# Tuning a minibinder against a Caballeronia bacteriophage protein

The target is a bacteriophage protein from Caballeronia, or possibly one domain of it.

Target sequence: MIKKDWIVPSTGALATVHVVAQVQLDYSGSNTLTASVSSFVDEAAYAANKFAMFVQQIPIDGLPADGENPQDYAYARLVEAVPDGEVTPYANRRVFALGEIVPNAVAAPE

Starting minibinder: SLEEADEEFEALQRQFVAFFADESAFPSPRAQVRFARRFLRFLDRAERDPGRFSPRIREIVESRREFPGEAFERLRELIRAAQ

All structures and binding effects described here are computed predictions that would need to be confirmed by experiment.

## 1. G69R

The first mutant puts G69R in a binder loop, and predicted affinity decreases relative to the reference, meaning the best design so far, which for now is the starting sequence. Neither design can be placed on the target with confidence, so there are no contacts to compare. Glycine allows backbone turns that arginine makes less easily, which might matter in a loop. The mutation is dropped.

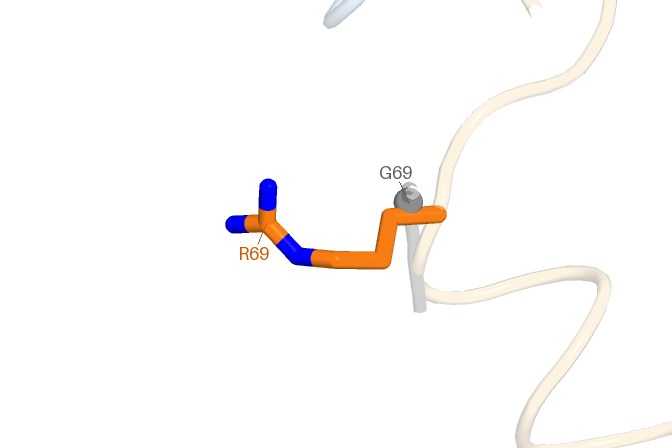
G69R, with the old binder laid onto the new pose, the old side chain in gray and the new one in orange; target residues, blue in close-ups, are too distant to be drawn here. Only one of the repeated predictions is pictured each time, with dashes for its possible hydrogen bonds; the description keeps to bonds found in a majority of the models.

## 2. F20W and S63I

With F20W in the binder's first helix and S63I in its third, predicted affinity decreases. Both mutations add bulk, and the second also removes a hydroxyl group. The binding pose remains uncertain, and the loss cannot be assigned to either one. Neither is kept.

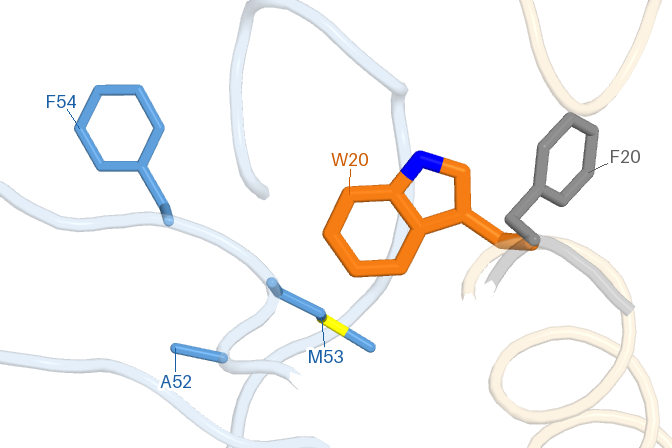
F20W near target A52, M53 and F54, with the old binder laid onto the new pose.

## 3. E23W and F67V

Pairing the binder loop mutations E23W and F67V decreases predicted affinity. One trades a negative charge for a large aromatic ring, while the other shrinks a ring to a short, branched side chain. No reliable pose shows what either does at the interface, and the reference stays the same.

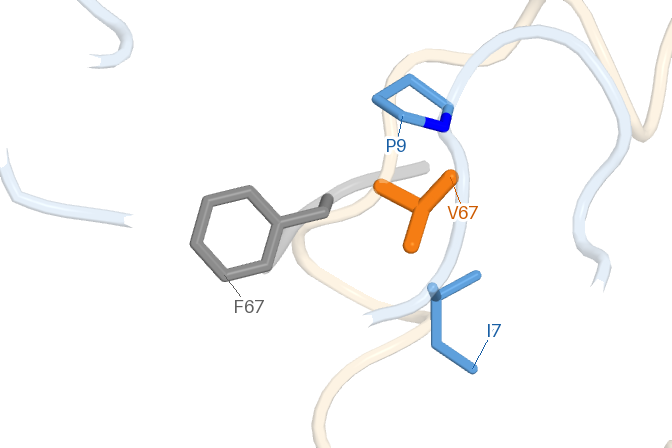
F67V near target I7 and P9, with the old binder overlaid on the new pose.

## 4. F67V

When F67V is made alone, predicted affinity decreases. Valine is therefore unfavorable in this binder loop even without E23W. It stays hydrophobic but offers less surface than phenylalanine, though the uncertain pose leaves open whether that is the cause.

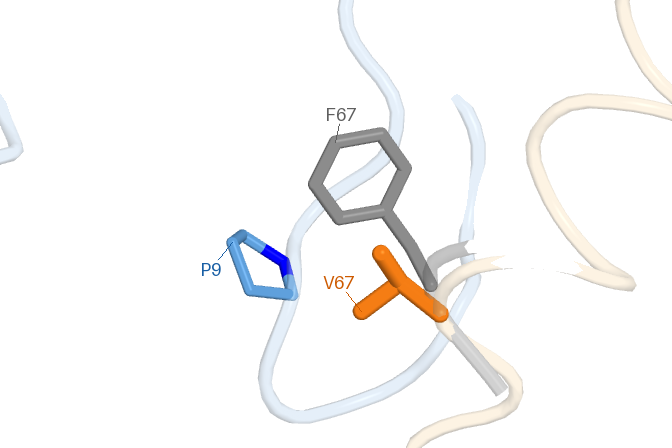
F67V beside target P9, with the old binder overlaid on the new pose.

## 5. A21L

A21L, in the binder's first helix, brings a decrease in predicted affinity. Leucine generally suits helices and adds nonpolar surface, but here it yields no well-defined complex from which to read an explanation. The reference keeps its alanine.

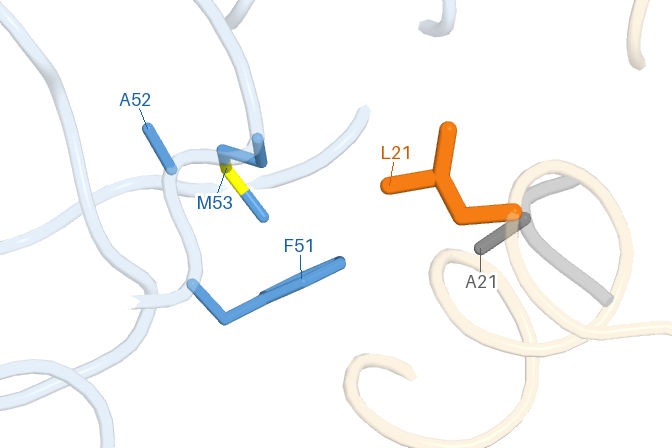
A21L near target F51, A52 and M53, with the old binder superimposed on the new pose.

## 6. Q13D and F72H

This mutant combines Q13D in the binder's first helix with F72H in its fourth, and predicted affinity decreases. Aspartate is shorter than glutamine, charged and less comfortable in a helix, while histidine is a smaller, more polar ring than phenylalanine. There are no dependable contacts, and the result judges only the pair, which is set aside.

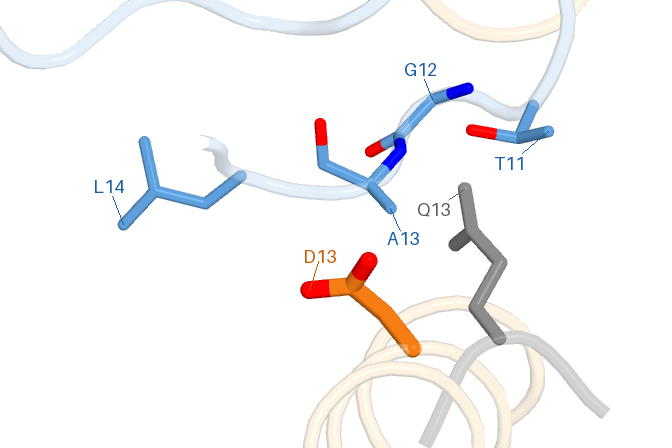
Q13D with target T11, G12, A13 and L14.

## 7. A21M

A21M places methionine in the binder's first helix, and predicted affinity decreases. As with leucine, the binder has no settled position on the target. Both larger hydrophobic residues fare worse than alanine, which suggests that extra nonpolar bulk at position 21 is of no use to the starting design.

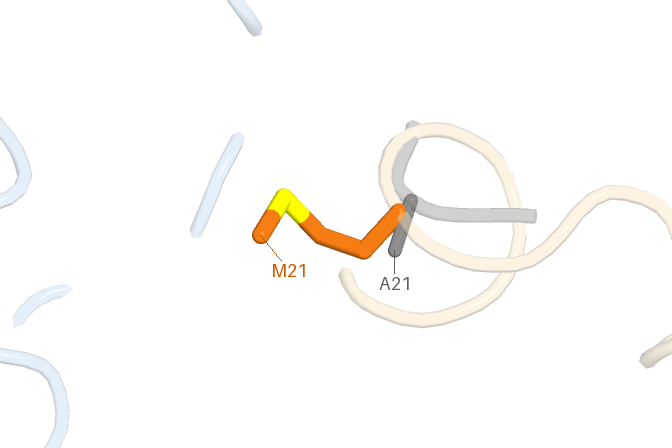
A21M, with the old binder laid onto the new pose and no target residue close enough to draw.

## 8. F16Y and E23I

For F16Y in the binder's first helix together with E23I in the following loop, predicted affinity decreases. The first adds a hydroxyl to an aromatic ring, and the second replaces an acid with a hydrocarbon. The modelled complex is too uncertain to explain the loss, and both are discarded.

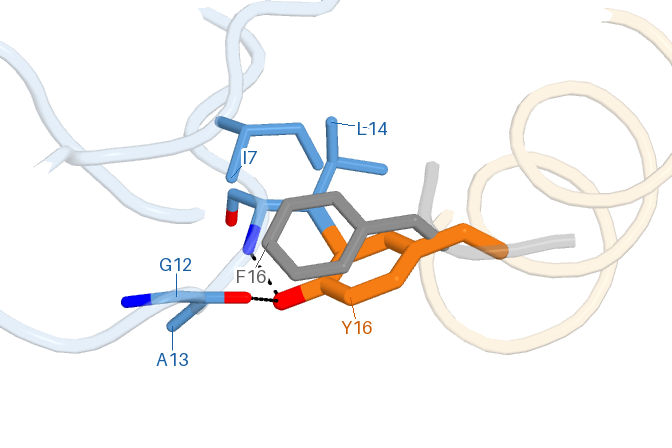
F16Y near target I7, G12, A13 and L14, with the old binder overlaid on the new pose.

## 9. A21E and S63Y

Introducing A21E and S63Y decreases predicted affinity. The binder gains a negative charge on its first helix and a large aromatic group on its third. Either could be responsible, and there is no trustworthy pose to help decide. The starting sequence remains the reference.

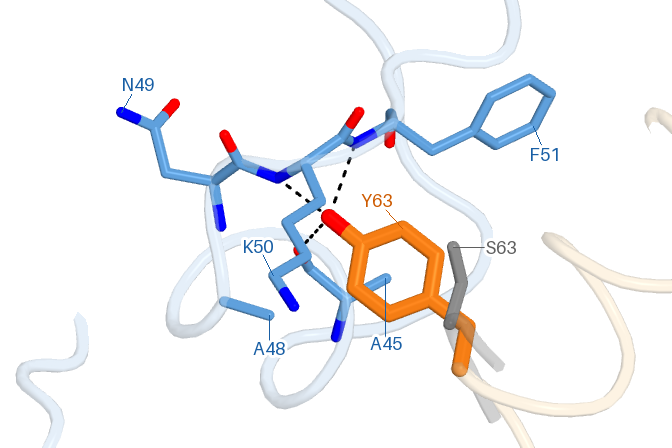
S63Y near target A45, A48, N49, K50 and F51, with the old binder laid onto the new pose.

## 10. E23T

With E23T in the loop after the binder's first helix, predicted affinity decreases. Unlike the earlier replacements of E23, this one comes alone. Glutamate's charge or reach may be useful here, although the unresolved pose identifies no partner for it. E23 stays.

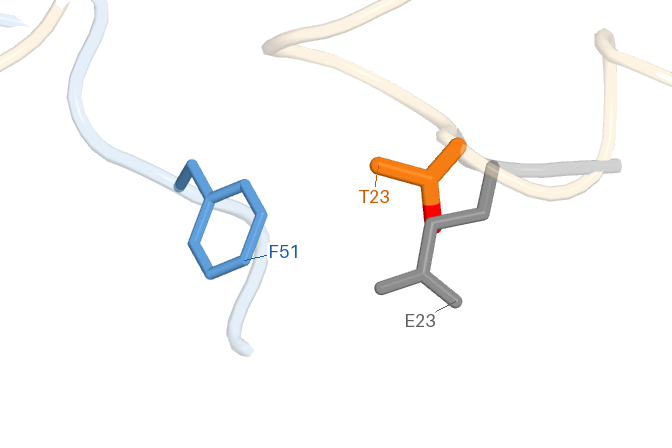
E23T beside target F51, with the old binder superimposed on the new pose.

## 11. F67W

F67W enlarges the aromatic ring in a binder loop, and predicted affinity decreases. The starting design thus favors phenylalanine over both the smaller valine and the larger tryptophan. Its placement on the target is still in doubt, so contacts cannot say why.

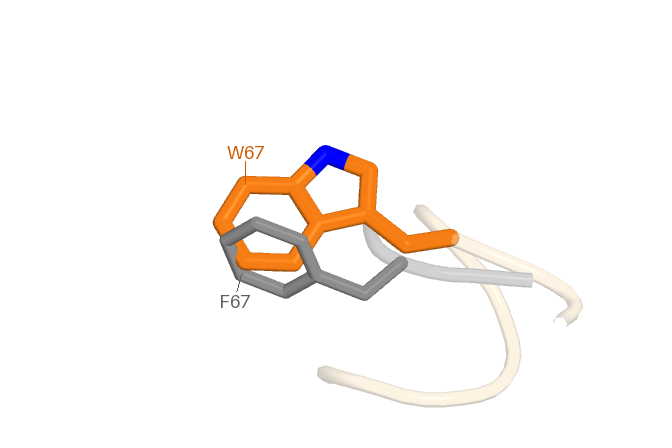
F67W, with the old binder laid onto the new pose and no target residue within drawing range.

## 12. S63A

With S63A in the binder's third helix, predicted affinity increases sharply. The binder now adopts a well-defined pose, in which A63 rests against P9 and S10 in a target loop.

The chemical difference is just the loss of a hydroxyl group. Alanine's methyl plausibly suits the nonpolar ring of proline better than serine does, and alanine also favors helix formation, so it may steady this part of the binder. Isoleucine and tyrosine may have been too large for the spot, but each came with another mutation. S63A is carried forward as the new reference.

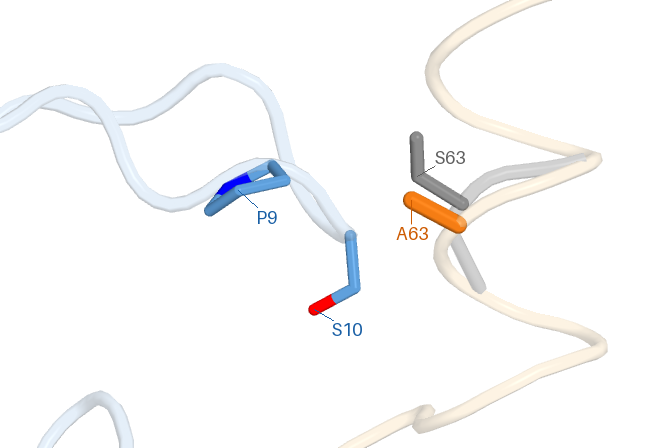
S63A with target P9 and S10.

## 13. Q13R

Adding Q13R to the binder's first helix causes a large decrease in predicted affinity. In the reference, Q13 forms a hydrogen bond to the backbone of target T11 and lies against target G12 and A13. With arginine, the complex is no longer predicted with confidence.

Glutamine's neutral amide is a natural partner for exposed backbone. This version of the binder may be unable to accommodate a longer, charged side chain in its place, though no new contacts are available to confirm that. Q13 is retained.

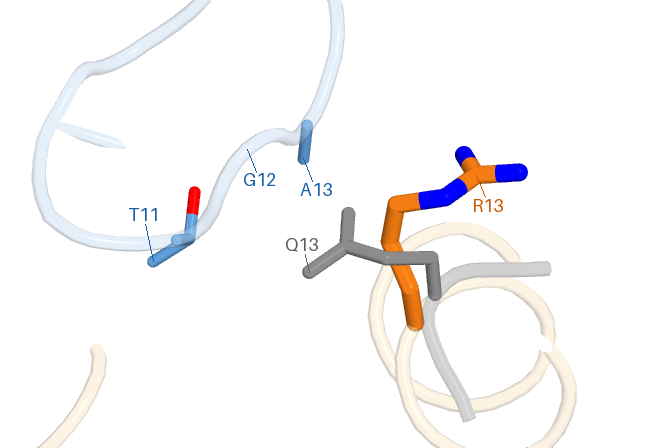
Q13R with target T11, G12 and A13.

## 14. E70P and R74L

E70P and R74L both alter the binder's fourth helix, and together they increase predicted affinity. Where E70 lay against target V55, P70 meets the neighboring F54. Binder L74 touches target F51, just as R74 did.

These target residues are all hydrophobic, so replacing charged side chains with nonpolar ones probably makes a better match and lowers the cost of shedding water. Proline often disrupts helices, but position 70 is at the start of one, where it is usually tolerated. Neither mutation is tested alone, so the gain belongs to the pair, and both join S63A in the reference.

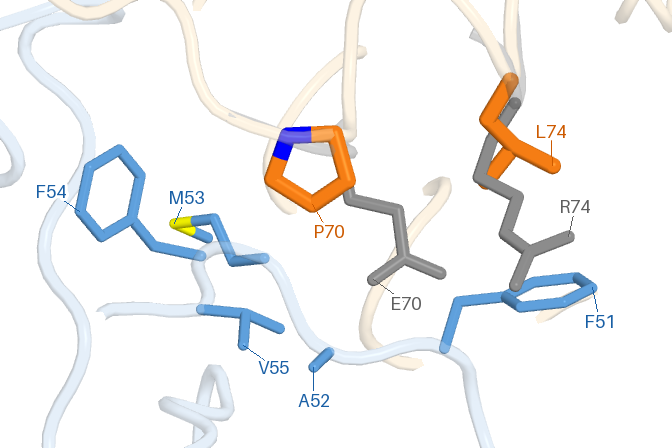
E70P and R74L with target F51, A52, M53, F54 and V55.

## 15. F67D

F67D puts an acid in the loop before the binder's fourth helix, and predicted affinity decreases steeply. Binder F67 sits against target F54 and Q56 in the reference, whereas the mutant has no reliable pose.

Aspartate is a poor chemical substitute for a ring beside a hydrophobic target residue, and it could also change how the loop folds. This reference may have too little support elsewhere to absorb such a change. The mutation is not kept.

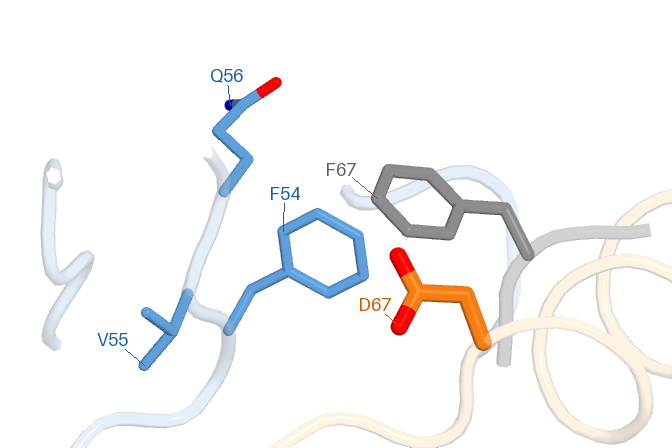
F67D near target F54, V55 and Q56, with the mutant laid onto the earlier design's pose.

## 16. Q13R

Q13R is now made on the reference containing E70P and R74L, and predicted affinity is essentially unchanged. Binder position 13 loses its hydrogen bond to the target T11 backbone, but arginine keeps the contact with G12 and reaches A13.

Other contacts shift too. Binder V17 picks up target A13, binder I60 meets target S10, and binder P70 reaches target V55, while binder F67 lets go of target F54 and Q56. The gains may offset the losses. The contrast with mutant 13 suggests that the fourth-helix pair makes the interface more forgiving, but arginine offers no advantage, and Q13 stays.

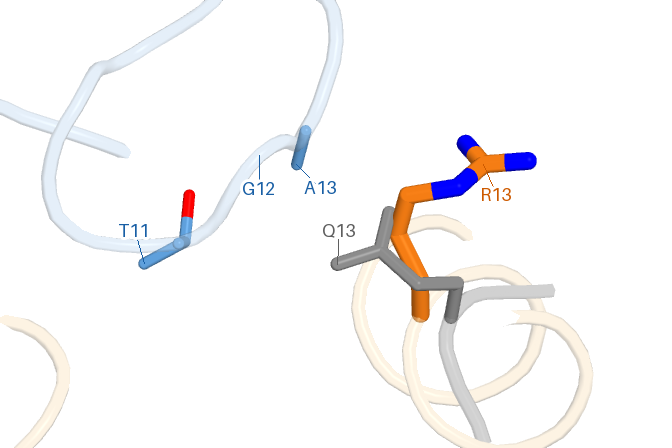
Q13R alongside target T11, G12 and A13.

## 17. F67H

After the binder loop mutation F67H, predicted affinity holds about level. Phenylalanine leans on target F54 and Q56, while histidine only grazes target S10 and F54.

Close packing at position 67 therefore seems dispensable in this reference, as mutant 16 also suggests. The damage from aspartate may have owed more to its charge or its effect on the loop than to lost contacts alone. The reference keeps F67.

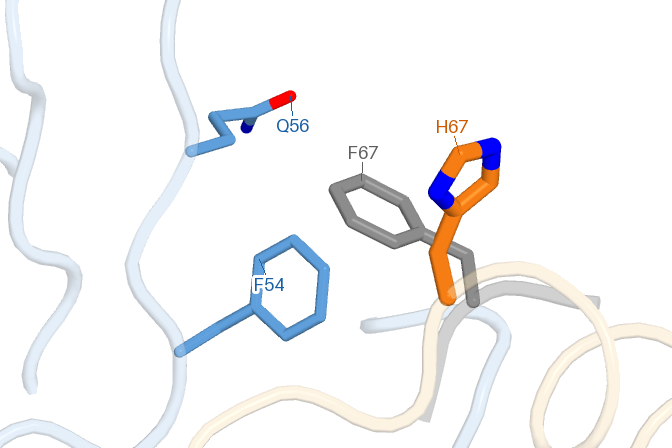
F67H with target F54 and Q56.

## 18. F72H

F72H, in the binder's fourth helix, increases predicted affinity. Phenylalanine lay against target S10 and T11. Histidine gives up the T11 contact, stays against S10 and forms a hydrogen bond to its backbone. A ring with polar nitrogens can satisfy a backbone group in a way that phenylalanine cannot, which is a likely contributor to the gain.

The change also reaches farther. Binder F19 and E23 gain contact with target F51, and binder D22 forms a salt bridge with target K50. Meanwhile, binder V17, R64 and F67 lose touch with target V41, S10 and Q56, respectively. The earlier loss with F72H in mutant 6 could reflect either Q13D or the different background. This time it enters the reference.

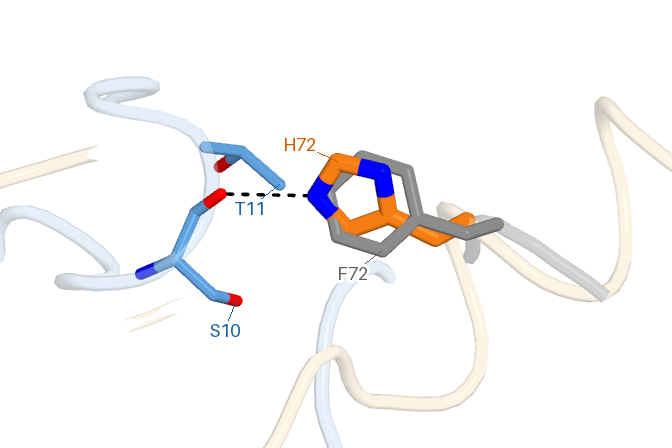
F72H with target S10 and T11.

## 19. F67D

Making F67D on the reference that carries H72 leaves predicted affinity about the same. Aspartate touches target F54, as phenylalanine did, and binder A63 loses its contact with target S10.

The only sequence difference from mutant 15 is F72H. Its hydrogen bond, or the rearranged contacts that accompany it, may hold the binder well enough to tolerate an acid in this loop. With no clear gain, F67D is not adopted.

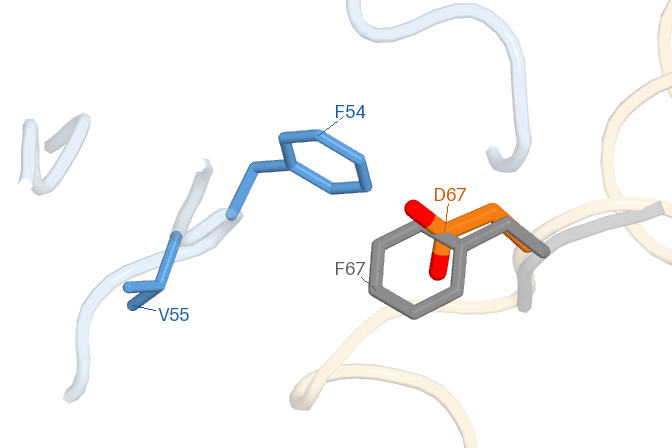
F67D with target F54 and V55.

## The resulting design

The best design is mutant 18, which carries S63A, E70P, F72H and R74L. Its predicted affinity is far higher than that of the starting sequence, and its interface is modelled with confidence.

Final minibinder: SLEEADEEFEALQRQFVAFFADESAFPSPRAQVRFARRFLRFLDRAERDPGRFSPRIREIVEARREFPGPAHELLRELIRAAQ

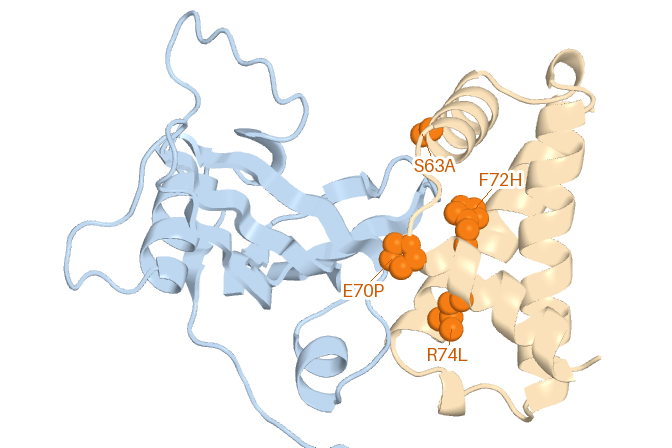
The whole final complex, with the target in pale blue, the binder in pale orange and the side chains that differ from the start as orange spheres.

## What this target wants from a binder

Along the target's P9 to A13 stretch, the predictions favor a close fit combined with hydrogen bonds to the backbone. That means a small alanine at binder position 63 against P9 and S10, histidine at 72 bonding to S10, and glutamine at 13 bonding to T11. The backbone of binder P68 also bonds to target S10, while binder F16, F39 and I60 supply hydrophobic packing around target T11.

Along the target's F51 to V55 stretch, the predictions favor nonpolar partners. The binder's aromatic F16, F19 and F20 cover target F51 to M53, and binder P70 and L74, favored as a pair over charged residues, meet target F54, V55 and F51. Binder F67 also touches target F54, and none of its replacements improves predicted affinity. At the edge of this patch, the binder's acidic D22 and E23 form salt bridges with target K50, which argues for keeping them negative.

The predictions discourage serine at binder position 63 and, at least in the starting design, larger hydrophobic residues at 21, threonine at 23, valine or tryptophan at 67, and arginine at 69. Arginine at 13 and aspartate at 67 are also best avoided: each is very costly to predicted affinity in one background and merely tolerated once other parts of the interface have improved.